# Designing a minibinder against a cyanobacterial response regulator domain

The target is a response regulatory domain-containing protein from Cyanophyceae, and the sequence used may represent just one of its domains.

Target sequence: MPSQRLLCVLLIEYVDDIRAILRFSLETLSGWQVITATPDQDWLALAQQESPDVILLDDQSNSSEILAQLKADAQTHDIPALCLVARDRLTDQLQLQRDGAAVVVAKPFDPIVLVATISALVESHVQDTNS

The site was a largely hydrophobic helix face and a neighboring loop. The starting design was a helical minibinder of 81 residues.

Starting sequence: MSLIEELAKLPGAKALSTFLKRMAIAGFAINEETAYRKMDHLGEALGEAMADKYSPEEFEEIMKEALEDFYEFLEERRKQQ

The predicted pose of the binder on its target:
Amino acid sequence: MPSQRLLCVLLIEYVDDIRAILRFSLETLSGWQVITATPDQDWLALAQQESPDVILLDDQSNSSEILAQLKADAQTHDIPALCLVARDRLTDQLQLQRDGAAVVVAKPFDPIVLVATISALVESHVQDTNS
Amino acid sequence: MSLIEELAKLPGAKALSTFLKRMAIAGFAINEETAYRKMDHLGEALGEAMADKYSPEEFEEIMKEALEDFYEFLEERRKQQ
Repeated sequence: MPSQRLLCVLLIEYVDDIRAILRFSLETLSGWQVITATPDQDWLALAQQESPDVILLDDQSNSSEILAQLKADAQTHDIPALCLVARDRLTDQLQLQRDGAAVVVAKPFDPIVLVATISALVESHVQDTNS
Repeated sequence: MSLIEELAKLPGAKALSTFLKRMAIAGFAINEETAYRKMDHLGEALGEAMADKYSPEEFEEIMKEALEDFYEFLEERRKQQ
């Protein structure tokens, strides 16, 4: 079941080169659709329009603001968010989880493990919705 | 310009090493096995600019060259820490 689903991921990343490499790496490993935005673009409108299965947020100075906006909006409130953080620190992880992140993944990360983590997160969310 | 269009303009080994460097900067954990797998993925994606342009033996040598350049990059980053 998990390996059968083609997911849509919204990737929010400010740096052009990092955004391109994250998209390419995820698409080639998973076959998923990855749509992208920068924090300066209207990513909320994109999330509303495309209804992605998950939002992937590369940790930036405004991660807490993005999470707050997603959780405040009725159309995006239920989309799980996964945050990539530069270091695995308890303080950063706890704060991002309080801000609404469903999962926090530390850098450096194994791309295969990242895909599996996203799949498990989305599957867990779908099971909750169906029950 | 897309990532594929950009890398297609680089000489073979440079395209692959640039790709690996960007993966590391993006936060990917890259060991030798992962590096070869990702270089294969990129080679196929670049098609006529890469995988279709070279024999299997030529492509393997290009990957080896790219990996050596990538390890020099990682070593340089460690020294700047």

Binder F19, M23, L42 and A45 lay against the target helix around I21 and F24. A binder loop, G27 to A29, formed backbone hydrogen bonds with target F109, while its F28 rested between the target's helix and loop. All structures and binding effects described here were computed, not measured in a laboratory. Each round's edits were made to the binder, starting from the running best.

## Round 1: A26M and A45Y

Binder A26, in helix 2, touched target I18, and A45, in helix 3, touched target F24. Enlarging both was predicted to impair binding, so the starting design stayed. The methionine added contact with target D17 and the tyrosine remained on F24, but binder L3 lost target A20 and F24. The extra bulk may have shifted how the helices sat.

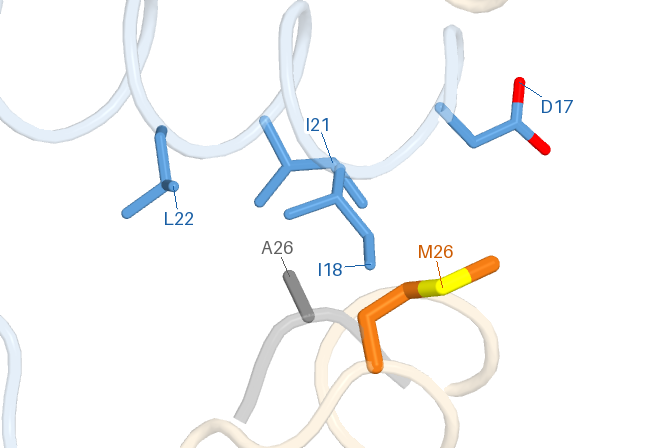
A26M near target D17, I18 and I21, with the old side chain in gray, the new one in orange and target residues in blue. In every panel, a dashed line is a polar contact in that particular model; only those that persist from model to model count as bonds in the text.

## Round 2: F28L and L42K

In the binder loop, F28 nestled among target L22, S25, F109 and P111, while L42 of helix 3 lay on target F24. Predicted binding was much weaker after the edits, and both were dropped. No reliable binding arrangement emerged. Leucine may have underfilled the pocket, or lysine may have put a charge against a nonpolar surface.

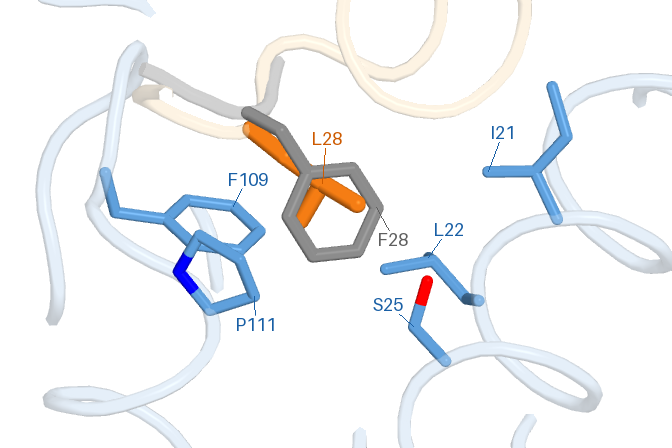
F28L among target I21, L22, S25, F109 and P111.

## Round 3: G27Y and K38A

Binder G27 shared a backbone hydrogen bond with target F109. K38, in helix 3, leaned on target S25 and hydrogen-bonded to T28. The pair was predicted to impair binding severely and was discarded. The binder could not be placed with confidence. Glycine permits backbone angles that tyrosine resists, and alanine lacks lysine's reach, so either edit could have been responsible.

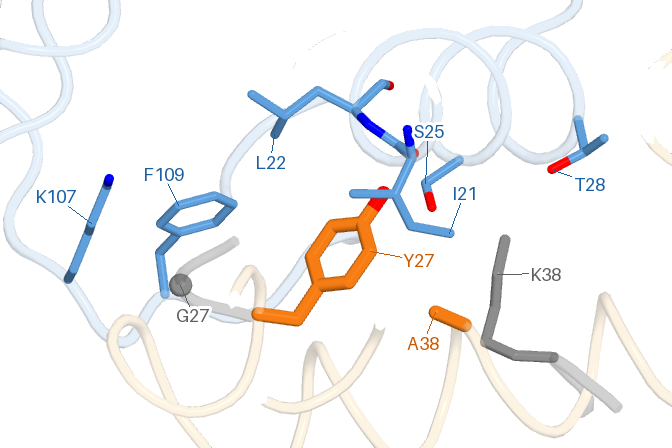
G27Y and K38A overlaid on the earlier pose, with target S25, T28, K107 and F109.

## Round 4: A29R

Binder A29 touched target P108 and F109 and formed a backbone hydrogen bond with the latter. With arginine there, predicted binding was stronger, and this variant became the running best. R29 made the same contacts as alanine, leaving the gain unexplained. Attraction to nearby target D110 was conceivable, but no salt bridge appeared.

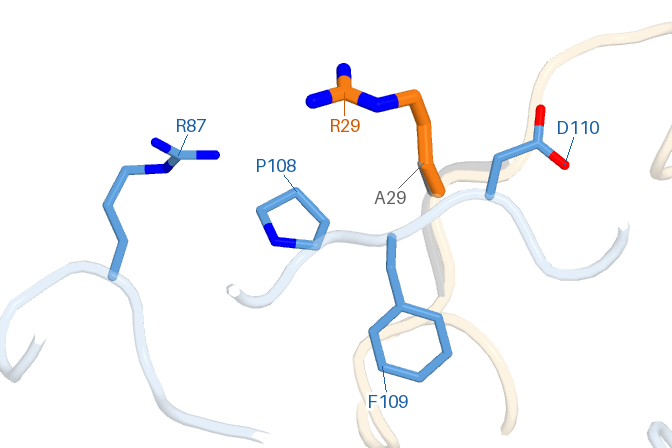
A29R beside target R87, P108, F109 and D110.

## Round 5: F19K and H41P

In the running best, F19 of helix 2 covered target I21 and F24, and H41 of helix 3 touched target T28. These edits made predicted binding far weaker, and neither was kept. No dependable pose was found. Lysine replaced a hydrophobic ring with a charge, and proline probably disrupted helix 3.

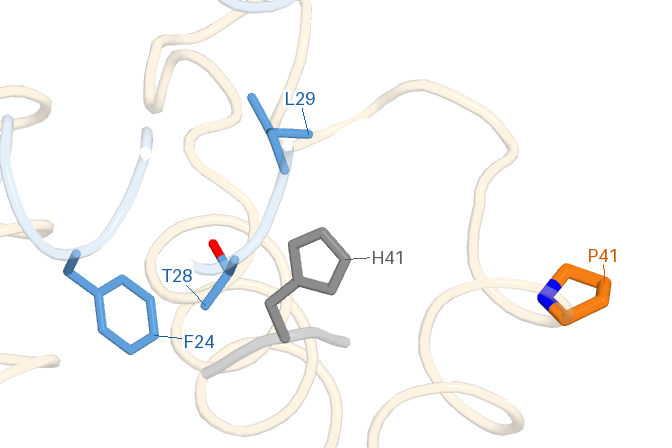
H41P overlaid on the earlier pose, near target F24, T28 and L29.

## Round 6: H41G

This edit removed the binder histidine side chain that rested on target T28. It was predicted to impair binding and was not adopted. G41 had no consistent target contact, and binder K38 lost its hydrogen bond to T28. Binder I25 gained target I18, while binder A26 left I21. In this setting, histidine apparently helped hold helix 3 against T28.

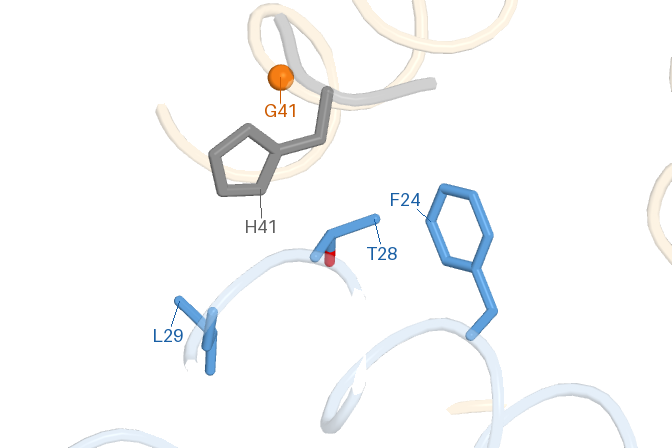
H41G near target F24, T28 and L29.

## Round 7: F28Y and H41N

Binder F28 contacted target I21, L22, S25, F109 and P111, and H41 contacted target T28. Predicted binding became much weaker, leaving the running best unchanged. Y28 hydrogen-bonded to target S25 but lost I21. N41 made no lasting contact, and the bond from binder K38 to T28 again disappeared. Burying a hydroxyl may have cost more than its new bond repaid, although the asparagine could also account for the loss.

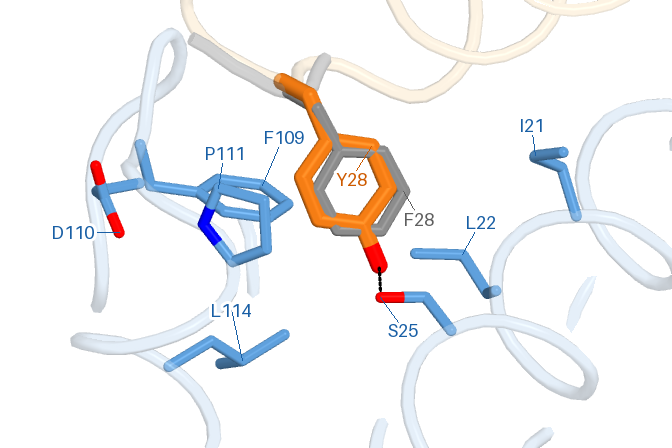
F28Y among target I21, L22, S25, F109 and P111.

## Round 8: A45I

Binder A45 sat against the ring of target F24. Isoleucine was predicted to impair binding, so alanine stayed. I45 still touched F24, and binder E6 was no longer near the like charge of target D17, neither of which explained the decline. As in round 1, more hydrophobic bulk here brought no evident benefit.

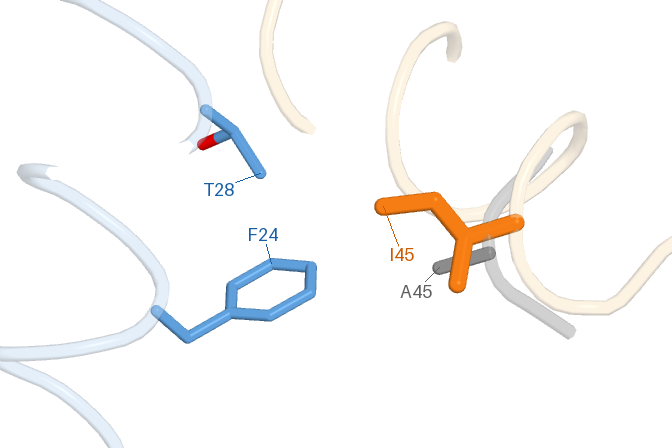
A45I beside target F24 and T28.

## Round 9: G27D and R29P

Binder G27 and R29 both hydrogen-bonded through their backbones to target F109, and R29 also touched P108 and F109. The variant was set aside because its predicted binding was far weaker. Its position on the target was uncertain. Proline has no amide hydrogen to donate, and aspartate is less flexible than glycine, so either could have broken the backbone pairing.

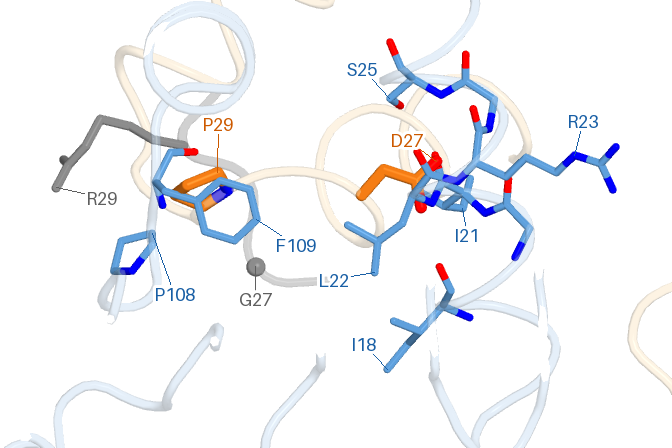
R29P and G27D overlaid on the earlier pose, with target I21, L22, P108 and F109.

## Round 10: H41F

Phenylalanine replaced the binder histidine that touched target T28. This was predicted to impair binding greatly, and histidine was retained. F41 reached both target F24 and T28, but binder A45 lost F24 and L3 lost target A20. The larger ring may have displaced its neighbors instead of filling empty space.

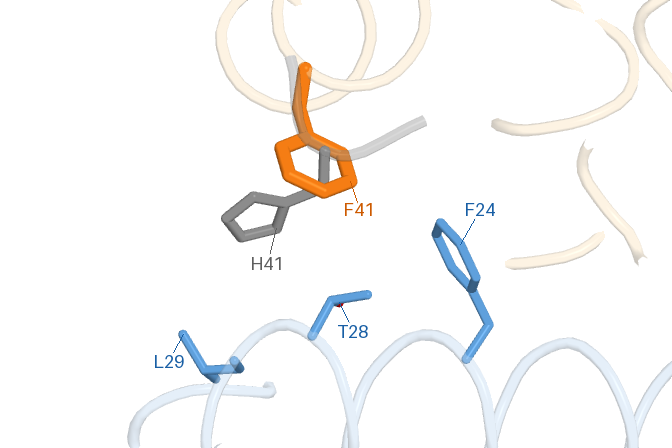
H41F beside target F24, T28 and L29.

## Round 11: M23F and R29N

Binder M23, in helix 2, lay on target I21, while R29 met the target loop at P108 and F109. Much weaker predicted binding followed, and both edits were rejected. The complex had no convincing geometry. A rigid ring may have fitted I21 less well than flexible methionine, or asparagine may have altered the loop.

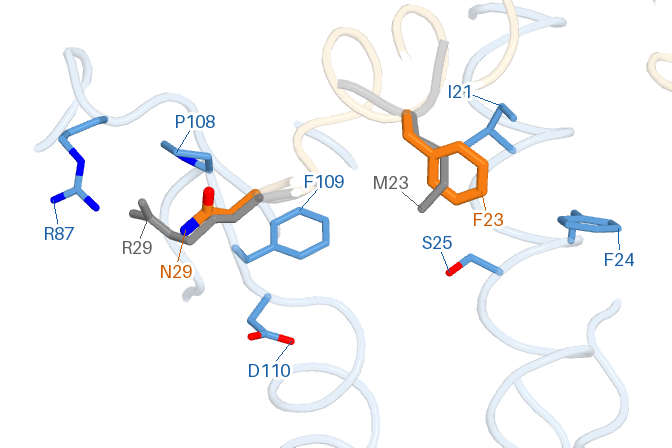
R29N and M23F, with target I21, F24, P108 and F109.

## Round 12: F19H

Binder F19 spanned target I21 and F24. Histidine alone was predicted to impair binding sharply, so it was not carried forward. H19 kept F24 but lost I21. Binder L3 and H41 also lost contacts, although R37 reached target I112. The smaller, more polar ring probably covered this hydrophobic patch poorly, consistent with the lysine variant in round 5.

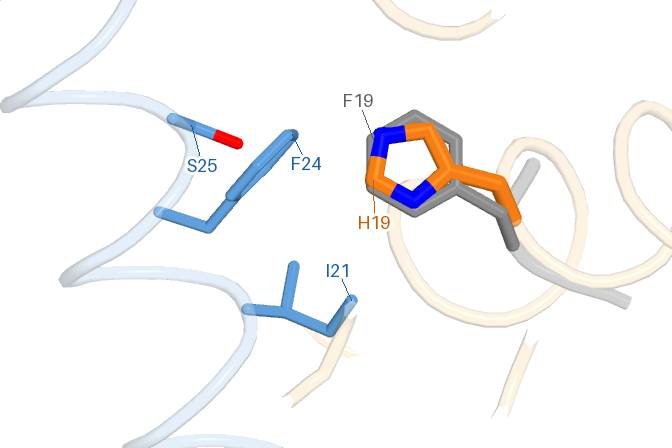
F19H facing target I21, F24 and S25.

## Round 13: F19D and R22H

Along helix 2, binder F19 touched target I21 and F24, while R22 touched I21 and formed a salt bridge with target D17. Predicted binding was far weaker, and the running best stood. No trustworthy complex resulted. Aspartate put a charge on the hydrophobic patch, and the short, mostly neutral histidine was unlikely to preserve the salt bridge.

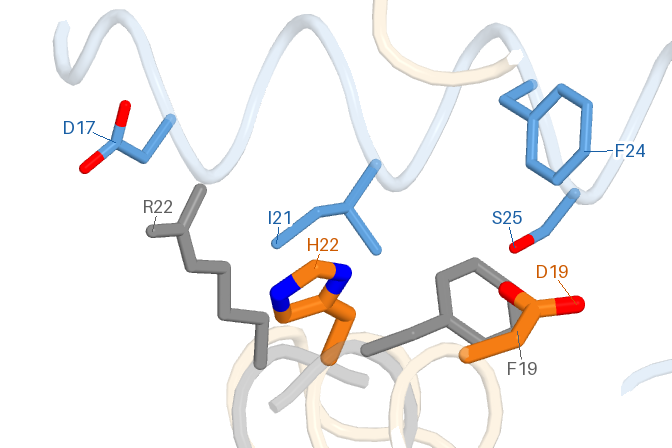
F19D and R22H near target D17, I21 and F24.

## Round 14: G27V and R37V

Binder G27 paired with the backbone of target F109, and R37, in helix 3, only grazed target L29 and I112. The valines were predicted to impair binding heavily and were abandoned. The binder's placement was again unresolved. Every replacement of G27 had ended this way, suggesting that the loop needed glycine, though each came with a second edit.

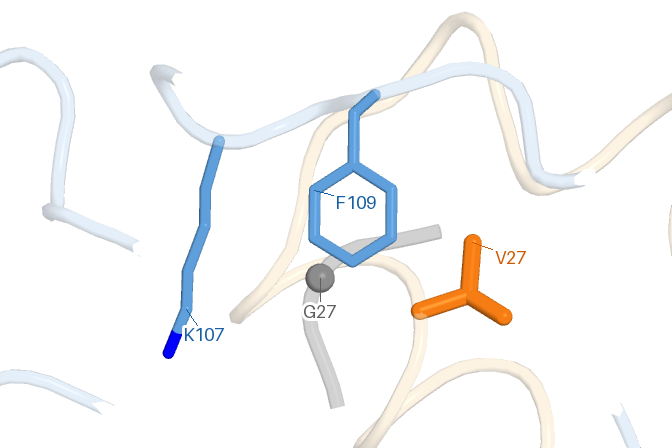
G27V overlaid on the earlier pose, beside target K107 and F109.

## Round 15: K38Y and H41G

Binder K38 touched target S25 and L29 and hydrogen-bonded to T28, which H41 also touched. With both replaced, predicted binding was much stronger, and the variant became the running best.

Y38 spread across target F24, S25, T28, L29 and P111 and hydrogen-bonded to S25, while G41 just brushed F24. Binder R37 now rested on target L29 and hydrogen-bonded to its backbone. These gains apparently outweighed the departure of binder L3 and I4 from F24, and of R22 from I21. Because H41G alone had been unfavorable, the tyrosine probably drove the improvement. Glycine may have made room for it, but K38Y was never tried alone.

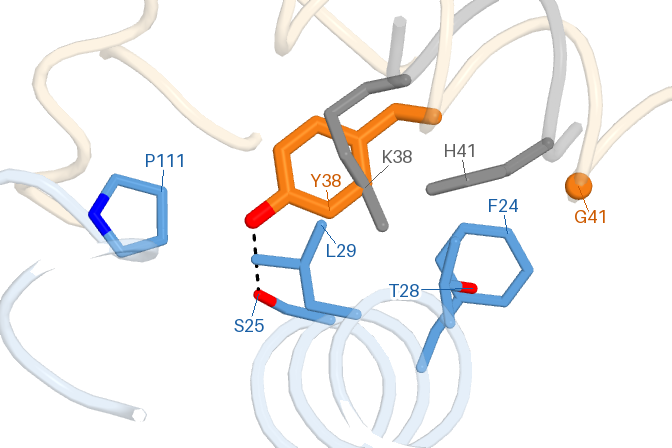
K38Y and H41G, with target F24, S25, T28, L29 and P111.

## Round 16: A24V and A45R

Binder A24, in helix 2, had no regular target contact, and A45 now only skimmed target F24. Together the edits were predicted to improve binding, giving a new running best. V24 stayed clear of the target, whereas R45 lay along F24 and formed a salt bridge with target E27. Unlike tyrosine or isoleucine, arginine offered both a nonpolar stem and a complementary charge. That was the likelier explanation, although valine could have helped within the binder.

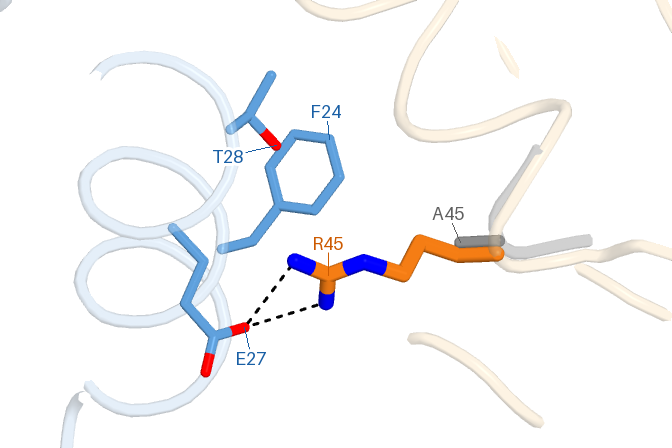
A45R beside target F24, E27 and T28.

## Round 17: R29F

Binder R29 touched target P108 and kept its backbone hydrogen bond with F109. Phenylalanine made predicted binding far weaker, so arginine remained. F29 preserved the bond but lost P108. Since alanine and arginine had both touched that proline, the rigid ring may have been the wrong shape for this edge.

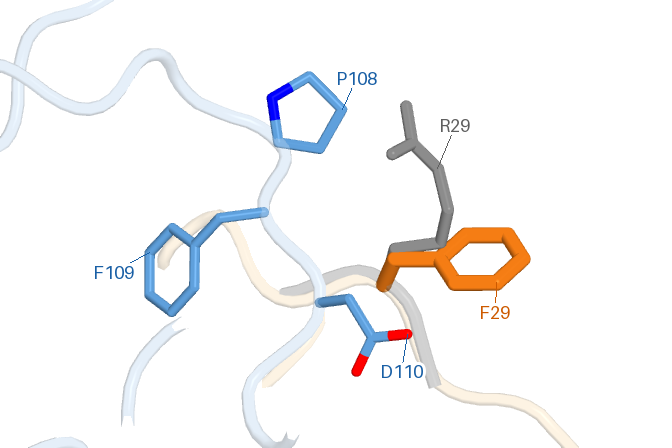
R29F near target P108, F109 and D110.

## Round 18: R22Q and A26R

Binder R22 formed a salt bridge with target D17, and A26 lightly contacted target I18, I21 and K107. The combination was predicted to impair binding substantially and was not kept. No well-defined pose remained. Glutamine removed the charge facing D17, while arginine may have crowded the isoleucines or repelled K107.

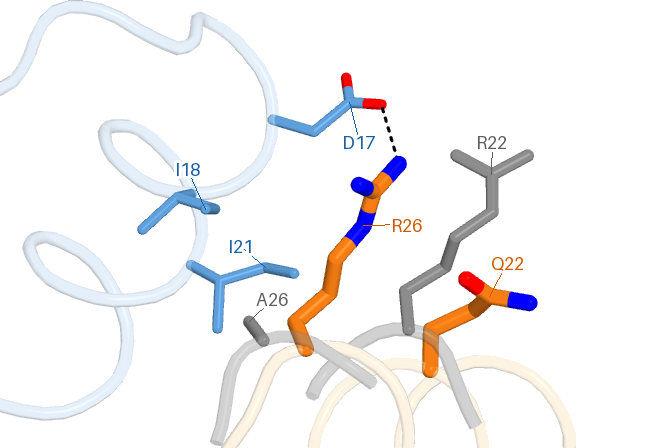
A26R and R22Q near target D17, I18 and I21.

## The resulting design

The best design overall came from round 16 and carried A24V, A29R, K38Y, H41G and A45R. Its predicted binding was much stronger than that of the starting design, and its interface was modelled with confidence.

Final sequence: MSLIEELAKLPGAKALSTFLKRMVIAGFRINEETAYRYMDGLGERLGEAMADKYSPEEFEEIMKEALEDFYEFLEERRKQQ

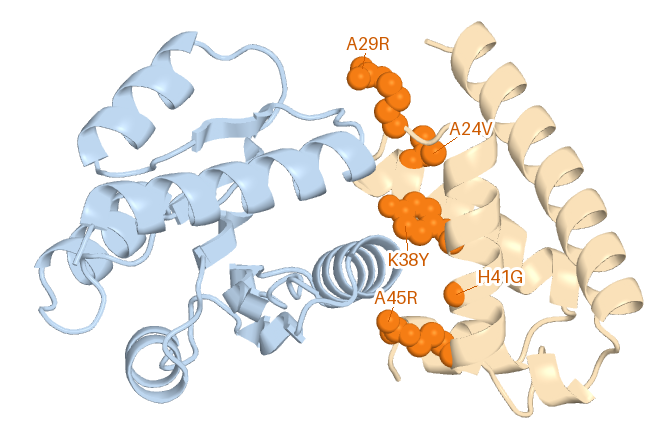
The final complex, with the target in pale blue, the binder in pale orange and side chains that differ from the start as orange spheres.

## What the predictions favored

The predictions favored hydrophobic cover for target I21 and F24, supplied by binder F19, M23 and L42, with phenylalanine clearly preferred over histidine at 19. The binder loop did best with glycine at 27, phenylalanine at 28 and arginine at 29, filling the pocket around target L22 and P111 while pairing with the F109 backbone. Only the arginine was tested in isolation.

On helix 3, tyrosine at 38 with glycine at 41 gave the largest predicted gain, combining broad packing with a hydrogen bond to target S25 and supported by binder R37 on target L29. At the margins, arginines at binder 22 and 45 matched target D17 and E27.

The predictions argued against polar or charged groups on the central hydrophobic patch, prolines in the binding loop or helix 3, and hydrophobic bulk at 29, 41 or 45. Enlarging 26 or 27 also looked unfavorable, though only in paired edits.